# Binder mutations against an Imm-5-like domain-containing protein

The binder covered a mostly helical face of an Imm-5-like domain-containing protein, where a patch of small and aliphatic side chains lay among histidines and arginines.

Target sequence: MRDIRFVAEHRGGLLKKEDHCLLMNWACDCAEHVFPLYGDIKDLRVKKAISAGRDWAEGIAPVGDAIKAAREVHSAAGESTDSLFAVIARSAGHAAATAHMADHCVGAAGYALKAVRIAGKAVDEERKWQDDKLSLKVRELVLSAREMKRI

Starting design, a 78-residue minibinder: HELSPAEIYLERNRAYFEELSKSPPEEFAAFVREFDGEPDEDEQLEIEGYAAFEAGDEERFRELMEEERRVLRRLAAQ

Predicted complex (target, then binder):
């Protein structure tokens, strides 16, 4: 069942545009934070997903750009045999997909935690970092959704 | 006359679909399946509504958006 709190106002949901943009930027923060675990990311589709998401949140790019970038980086994840790269790419894809449906921000965060786990790093410390980055305006919304999904 | 809530919803969806317009409807449908899996009732109506919008089928577009609005209002009432 879809969580109406993450459905944009223009689609009949409860999420105001300002909060939707805060969730997009948070999703992008979560995804980018784990890029260094892989090192030098050569596939430009990863960074393009993040720039498309941030440009959308700034109102300078249409949602269609973010959707296209999300699909492209999703393909990059599917093409890869490197599990750490694939998870980082899926995090970036869900960050960009947040433009269409904001609950993807939780997915971006979840894949970032998975990247941390694969890299053998402290997942609980990363989760705390992610939660601390949340704007107060959307913190209760995201934390409650993370609890329901156990991420 | 003031616009009704349903008319406001419709005009917001026009603006939104104009932002989608660089993606063909089939590519938008593929995106939804890739990231959300099988479309929920509201997502299926969004997919069909965007296809009607891009085809210029105003009557079908309005019909689908009104139905989607009813679905989402039911979810909000739960």
């Amino acid at each position: 069942m879809r969580d109406i709190r993450f459905v944009a106002e223009h689609r009949g949901g409860l999420l105001k545009k300002e909060d939707h943009c805060l969730l997009m930027n948070w999703a992008c923060d979560c995804a980018e934070h784990v890029f260094p675990l892989y090192g030098d990311i050569k596939d430009l589709r990863v960074k393009k997903a993040i720039s498309a998401g941030r440009d959308w949140a700034e109102g300078i790019a249409p949602v269609g750009d973010a959707i296209k970038a999300a699909r492209e980086v999703h393909s990059a994840a599917g093409e890869s045999t490197d599990s750490l790269f694939a998870v980082i790419a899926r995090s970036a894809g869900h960050a960009a997909a947040t433009a269409h449906m904001a609950d993807h921000c939780v997915g971006a965060a979840g894949y970032a935690l998975k990247a941390v786990r694969i890299a053998g790093k402290a997942v609980d410390e990363e989760r705390k970092w992610q939660d601390d980055k949340l704007s107060l305006k959307v913190r209760e919304l995201v934390l409650s959704a993370r609890e329901m999904k156990r991420i | 006359h003031e616009l009704s809530p349903a008319e406001i919803y419709l005009e917001r969806n026009r603006a939104y679909f104009e932002e989608l317009s660089k993606s063909p409807p089939e590519e938008f449908a593929a995106f939804v399946r890739e990231f959300d899996g099988e479309p929920d009732e509201d997502e299926q109506l969004e997919i069909e509504g965007y296809a009607a919008f891009e085809a210029g089928d105003e009557e079908r577009f309005r019909e689908l958006m009104e139905e989607e609005r009813r679905v989402l209002r039911r979810l909000a009432a739960q």

The binder's first two helices lay over the target's V63, I67, A70 and A97, while acidic residues farther along its chain met the target's R2 and R11. All structures and binding effects here were computed, not measured, and may be mistaken. Each mutant was compared with the parent, the best design up to that point.

## 1. Position 36

The first mutation was D to S at position 36, in helix 2. The aspartate hydrogen-bonded to the target's H104 but sat near the target's D103. The mutant was predicted to bind better and became the parent. Serine kept the hydrogen bond, so the gain probably came from removing the repulsion between two acids.

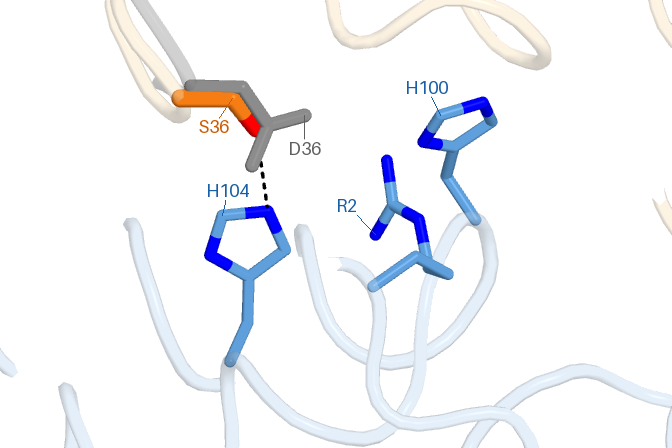
D to S at position 36, with the old side chain gray, the new one orange and the target's R2, H100 and H104 blue. Here and below, any dashes link polar atoms that lie close in one sampled model; a bond that most other predictions lack is treated as absent in the text.

## 2. Position 42

In helix 3, D to Y at position 42 replaced a salt bridge partner of the target's R2. This mutant was expected to be a stronger binder and was carried forward. Tyrosine hydrogen-bonded to the target's R11 and lay against its M101. That added reach likely outweighed the lost charge pair, particularly as other binder acids remained beside the target's R2.

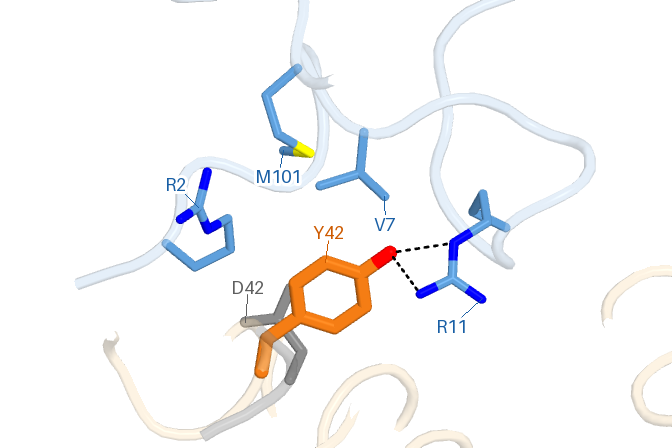
D to Y at position 42, with the target's R2, V7, R11 and M101.

## 3. Position 43

Next came E to R at position 43, where the glutamate also paired with the target's R2. Predicted binding was worse, and the parent stayed. The new arginine still touched the target's R2, presumably turning an attraction into a repulsion.

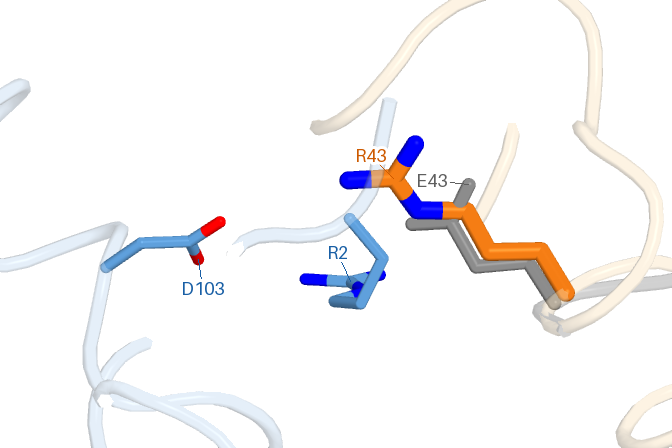
E to R at position 43, with the target's R2 and D103.

## 4. Position 31

F to Y at position 31 altered a helix 2 ring nestled among the target's I67, A70, R71, A97 and H100. The mutant was predicted to bind about as well as the parent and was not kept. Tyrosine gained a hydrogen bond to the target's H100 but lost touch with its A70, apparently an even trade.

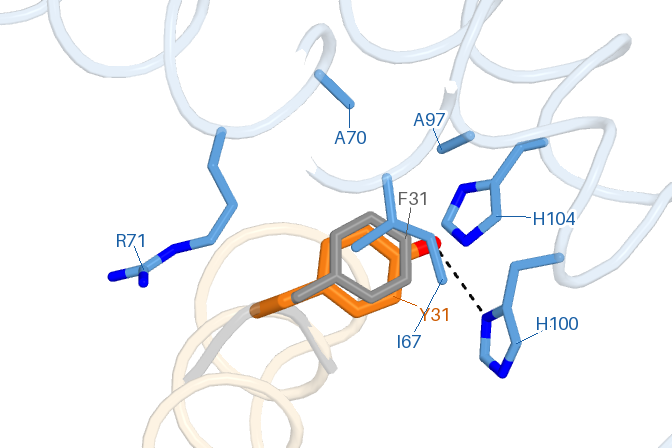
F to Y at position 31, among the target's I67, A70, R71, A97 and H100.

## 5. Positions 9, 12, 19 and 22

This mutant combined Y to H at position 9, R to N at 12, E to Q at 19 and K to S at 22. The first three, in helix 1, touched the target's G12, H10 and P62, respectively; the loop lysine had no lasting contact.

It was expected to be a stronger binder and became the parent. The binder's H9 and N12 only grazed the target, Q19 kept the backbone hydrogen bond to the target's G64, and Y16 gained a hydrogen bond to the target's H100. Shedding two positive charges may have suited this arginine-rich face, though no mutation was tested alone.

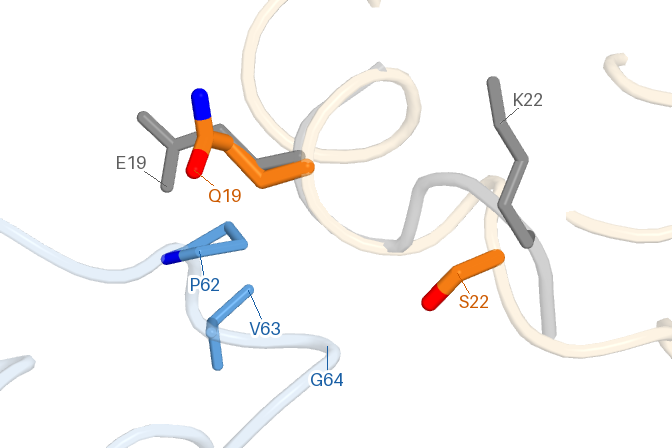
E to Q at position 19 and K to S at 22, with the target's P62, V63 and G64.

## 6. Positions 12, 16, 28 and 31

Here N to H at position 12 accompanied Y to L at 16, F to M at 28 and F to Y at 31. The asparagine brushed the target's H10, while all three rings met its H100, with the binder's F28 and F31 also covering the target's I67.

The mutant was predicted to bind far worse and was dropped. It could not be placed reliably on the target. Since tyrosine at 31 had been tolerated earlier, losing the rings at 16 and 28 seemed the likelier cause.

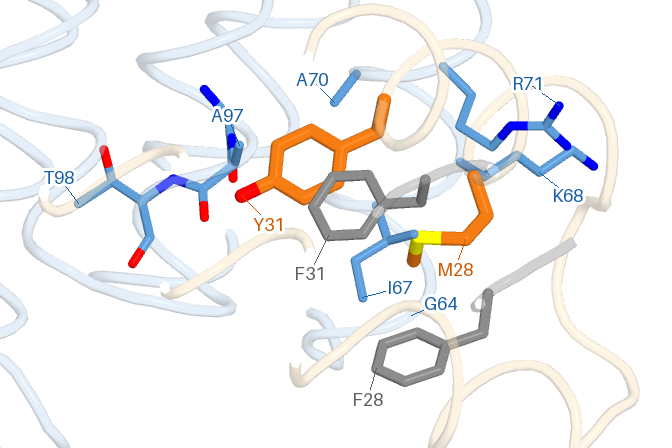
F to Y at position 31 and F to M at 28, overlaid on the parent's pose near the target's I67, A70, R71 and A97.

## 7. Positions 16, 17, 43 and 46

The mutations were Y to N at position 16, F to M at 17, E to A at 43 and E to K at 46. The tyrosine contacted the target's H10, R11, V63 and H100, and the phenylalanine skimmed its R11. The glutamates paired with the target's R2 and R11, respectively.

A much weaker binder was expected, and the parent stood. No dependable binding mode emerged. Removing a central ring and two salt bridges, or putting lysine beside an arginine, could each have contributed.

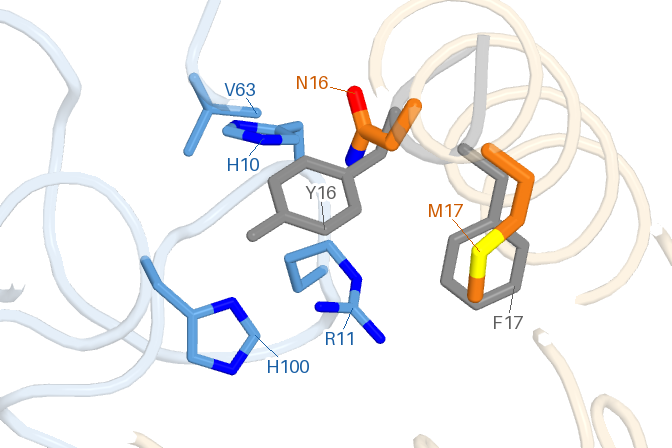
Y to N at position 16 and F to M at 17, overlaid on the parent's pose near the target's H10, R11, V63 and H100.

## 8. Position 35

F to H at position 35 changed the helix 2 ring seated against the target's A70, H74, G93, H94 and A97. This mutant was predicted to bind far worse and was discarded. Its position on the target became uncertain. The alanines and glycine form a largely nonpolar floor, which probably could not repay the cost of burying a smaller, polar imidazole.

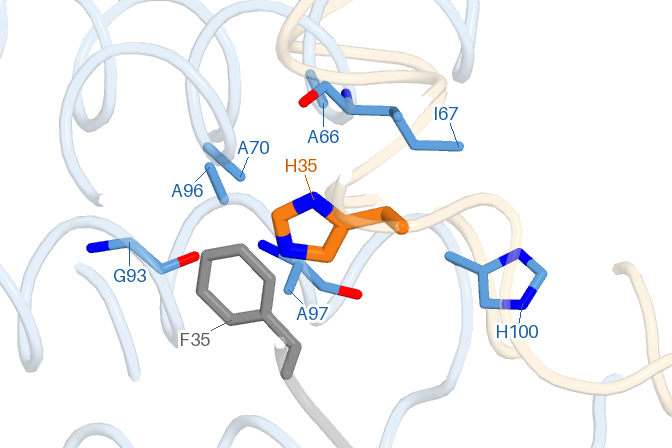
F to H at position 35, overlaid on the parent's pose near the target's A70, G93 and A97.

## 9. Positions 31, 46, 68 and 76

F to I at position 31 came with E to D at 46, E to V at 68 and A to Q at 76. The phenylalanine spanned the target's I67, A70, R71, A97 and H100, both glutamates paired with its R11, and the alanine grazed its I4.

The prediction was for worse binding, so none was kept. Isoleucine reached only the target's I67 and R71. Aspartate preserved its salt bridge, whereas valine made no lasting contact. Poorer filling at 31 was a plausible, though unisolated, cause.

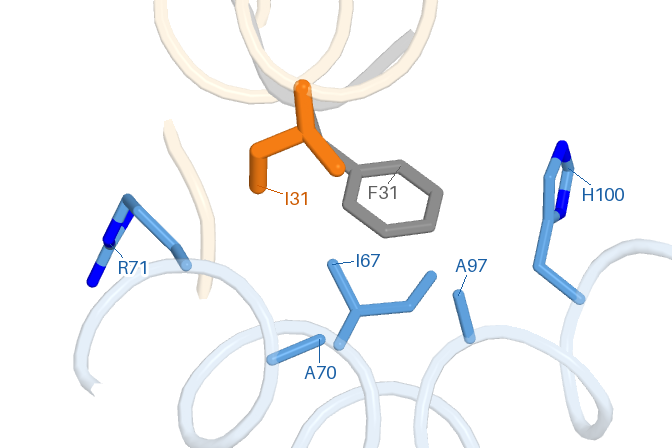
F to I at position 31, with the target's I67, A70, R71, A97 and H100.

## 10. Positions 20, 23, 43 and 46

This mutant carried L to M at position 20, S to V at 23, E to S at 43 and E to D at 46. The leucine touched the target's V63 and the loop serine skimmed its G64. The binder's E43 paired with the target's R2, and E46 engaged the target's R11 and H100.

It was predicted to bind better and became the parent. Methionine reached the target's I67, and valine covered its G64, I67 and K68. The binder's S43 hydrogen-bonded to the target's R2, D46 kept the salt bridge to the target's R11, and E27 gained one to the target's R71. Extra nonpolar cover may have driven the gain, but credit belonged to the set.

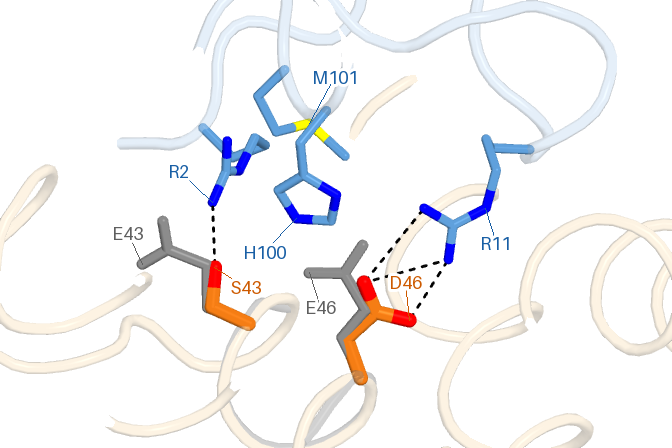
E to D at position 46 and E to S at 43, with the target's R2, R11, H100 and M101.

## 11. Positions 23, 28, 46 and 75

V to T at position 23 was joined by F to Y at 28, D to E at 46 and L to S at 75. The valine and phenylalanine both rested on the target's I67, the aspartate paired with its R11, and the leucine touched its R2.

This was expected to be a weaker binder and was set aside. Threonine only brushed the target, and tyrosine left the target's I67 while hydrogen-bonding to its H100. Glutamate kept the salt bridge, and serine met the target's I4. Hydroxyls seemed poor substitutes for nonpolar contact here.

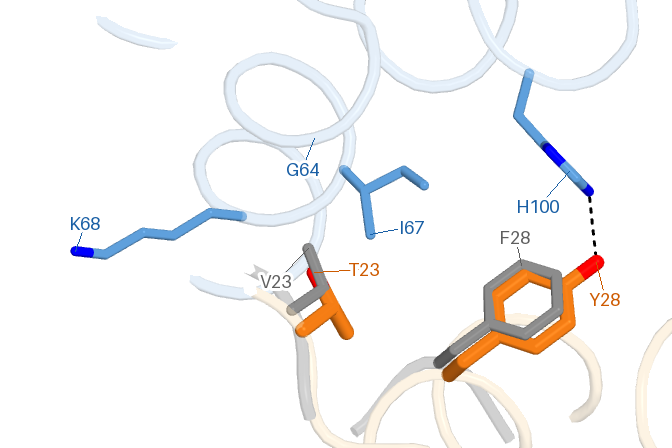
V to T at position 23 and F to Y at 28, with the target's G64, I67, K68 and H100.

## 12. Position 75

In helix 4, L to I at position 75 reshaped a side chain lying against the target's R2. Predicted binding was essentially unchanged, and leucine stayed. Isoleucine made the same contact, suggesting that branching mattered little.

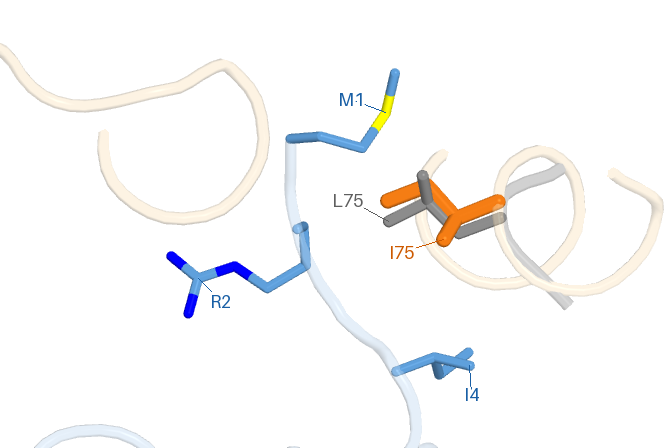
L to I at position 75, with the target's M1, R2 and I4.

## 13. Positions 17, 30, 76 and 78

The mutations were F to M at position 17, A to H at 30, A to R at 76 and Q to R at 78. The old residues only grazed the target's R11, R71, I4 and M1, respectively.

The mutant was expected to be a far weaker binder and was dropped. It had no reliable placement, which such slight contacts did not explain. Two added arginines near the target's R2, or disturbed packing within the binder, were possible causes.

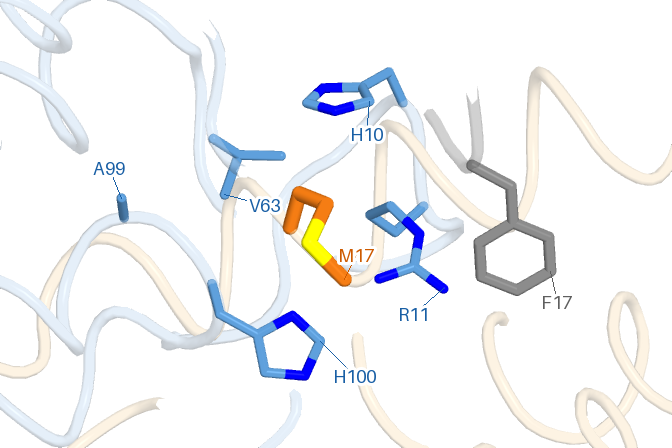
F to M at position 17, overlaid on the parent's pose near the target's H10, R11, V63 and H100.

## 14. Position 9

H to F at position 9 replaced a residue in faint contact with the target's R11 and G12. The mutant was predicted to bind much like the parent, which was retained. Phenylalanine settled more fully on both residues, but contact at this edge apparently counted for little.

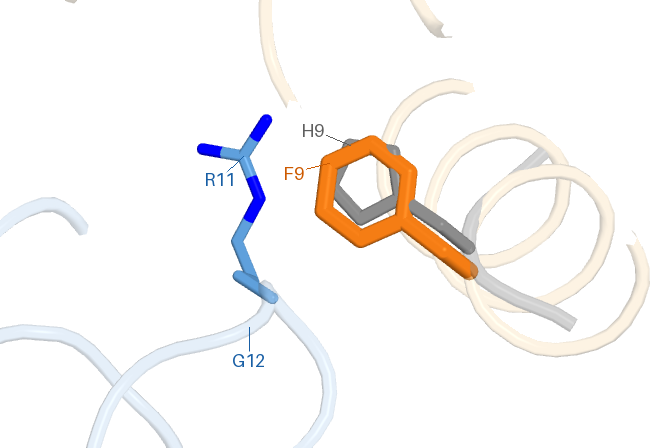
H to F at position 9, with the target's R11 and G12.

## 15. Position 68

E to F at position 68 changed a helix 4 glutamate that now only skimmed the target's R11. No real change in binding was predicted, so the parent stayed. The ring lay against that arginine, while the binder's Y42 lost its contacts with the target's R11 and M101, perhaps cancelling any gain.

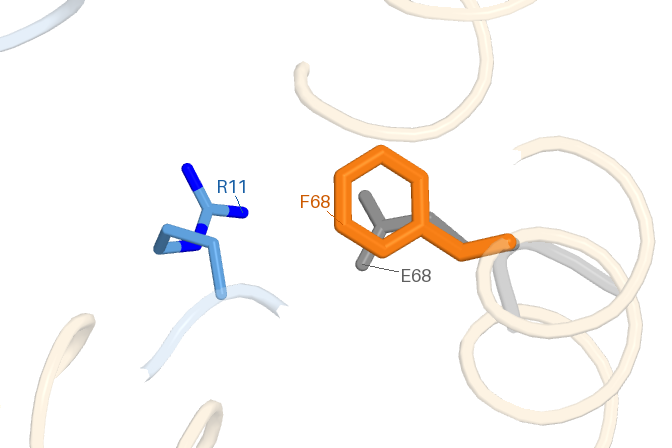
E to F at position 68, with the target's R11.

## 16. Position 68

E to G at position 68 removed the same lightly engaged side chain altogether. This mutant was expected to be neither stronger nor weaker as a binder and was not kept. Glycine made no lasting contact. With acid, ring and glycine faring alike, the position seemed to contribute little in this parent.

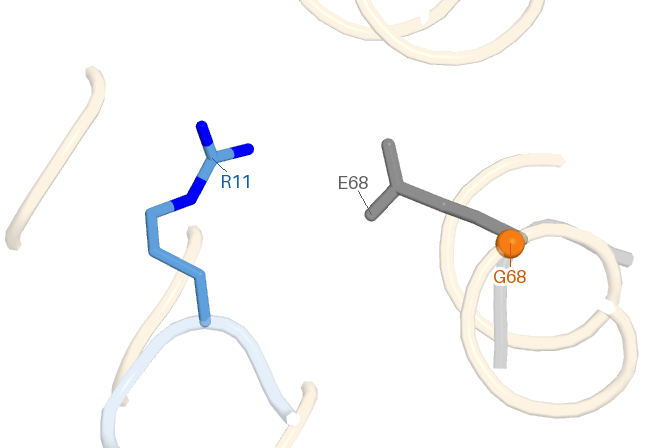
E to G at position 68, with the target's R11.

## 17. Positions 16, 19, 30 and 31

Y to W at position 16 came with Q to G at 19, A to N at 30 and F to L at 31. The tyrosine hydrogen-bonded to the target's H100, the glutamine rested on its P62, the alanine grazed its R71, and the phenylalanine bridged from its I67 to its H100.

Binding was predicted to be far worse, and the parent stood. Tryptophan kept the packing but lost the hydrogen bond, and glycine gave up the target's P62. Leucine, like isoleucine before it, reached only the target's I67 and R71. These losses probably added up, and glycine may also have loosened helix 1.

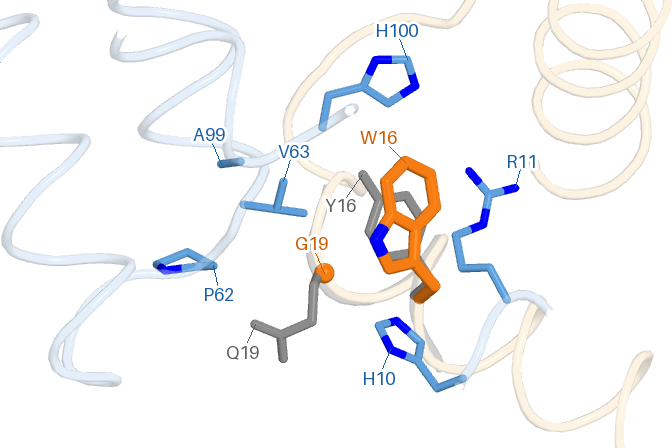
Y to W at position 16 and Q to G at 19, with the target's H10, R11, P62, V63 and H100.

## 18. Positions 19, 46, 68 and 78

This mutant combined Q to Y at position 19, D to S at 46, E to Y at 68 and Q to W at 78. The binder's Q19 met the target's P62 and G64, and D46 paired with the target's R11. The other two made only glancing contacts.

A weaker binder was expected, and it was not adopted. The binder's Y19 preserved the old contacts, and W78 found no steady partner. Its S46 and Y68 both hydrogen-bonded to the target's R11, but the salt bridge and the hydrogen bond from the binder's Y42 were gone. Neutral partners may have served that arginine less well than an acid.

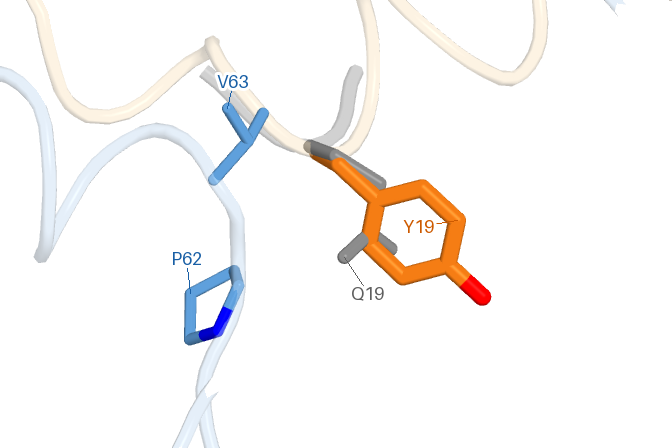
Q to Y at position 19, with the target's P62 and V63.

## 19. Positions 12, 16, 35 and 75

N to H at position 12 accompanied Y to D at 16, F to Y at 35 and L to N at 75. The asparagine touched the target's H10, the tyrosine its R11, V63 and H100, the phenylalanine the pocket around its G93, and the leucine its R2.

The mutant was predicted to bind worse and was left behind. The binder's Y35 held the pocket and hydrogen-bonded to the backbone of the target's A70, while H12 bonded to that of the target's H10. Aspartate paired with the target's R11 but abandoned its V63 and H100, a loss that the new polar contacts plausibly failed to offset.

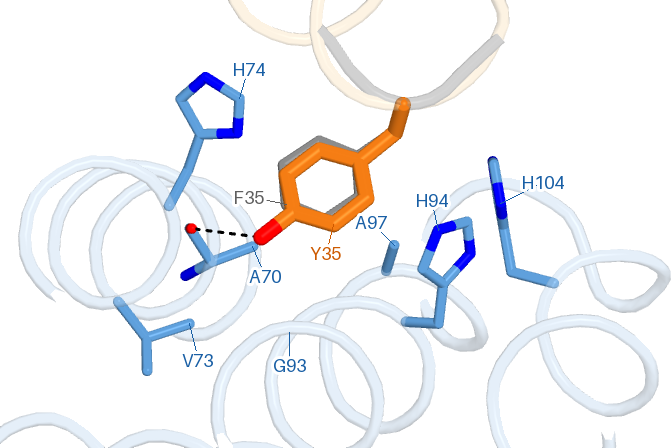
F to Y at position 35, with the target's A70, H74, G93, H94 and A97.

## What this target wants from a binder

The best design was mutant 10, which also carried the mutations of mutants 1, 2 and 5. It was predicted to bind far better than the starting design, with a confidently modelled interface.

Final design: HELSPAEIHLENNRAYFEQMSSVPPEEFAAFVREFSGEPDEYSQLDIEGYAAFEAGDEERFRELMEEERRVLRRLAAQ

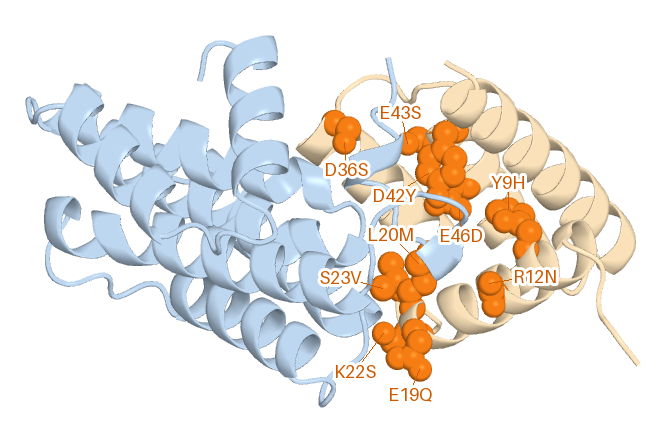
The final complex, with the target pale blue, the binder pale orange and side chains that differ from the start as orange spheres.

The predictions favored an aromatic core on the binder: phenylalanine at 35 over the target's A70, G93 and A97, phenylalanine or tyrosine at 31, and F28 and Y16 against the target's H100. Nonpolar M20 and V23 extended the cover of the target's I67. The evidence for 16, 20, 23 and 28 came only from combined mutations.

Around that core, they favored neutral serine at 36 near the target's D103 and H104, tyrosine at 42 reaching its R11 and M101, and an acid at 46 for its R11. Acidic or small polar residues at 40 and 43 met the target's R2, and acids at 27 and 34 met its R71. Binder positions 9, 68 and 75 tolerated the single substitutions tried.

The predictions argued against histidine at 35 and against like charges facing the target's R2 or D103. Less directly, they disfavored aliphatic residues at 31, replacing the tyrosine at 16, and trading nonpolar contact on the target's I67 for hydroxyls.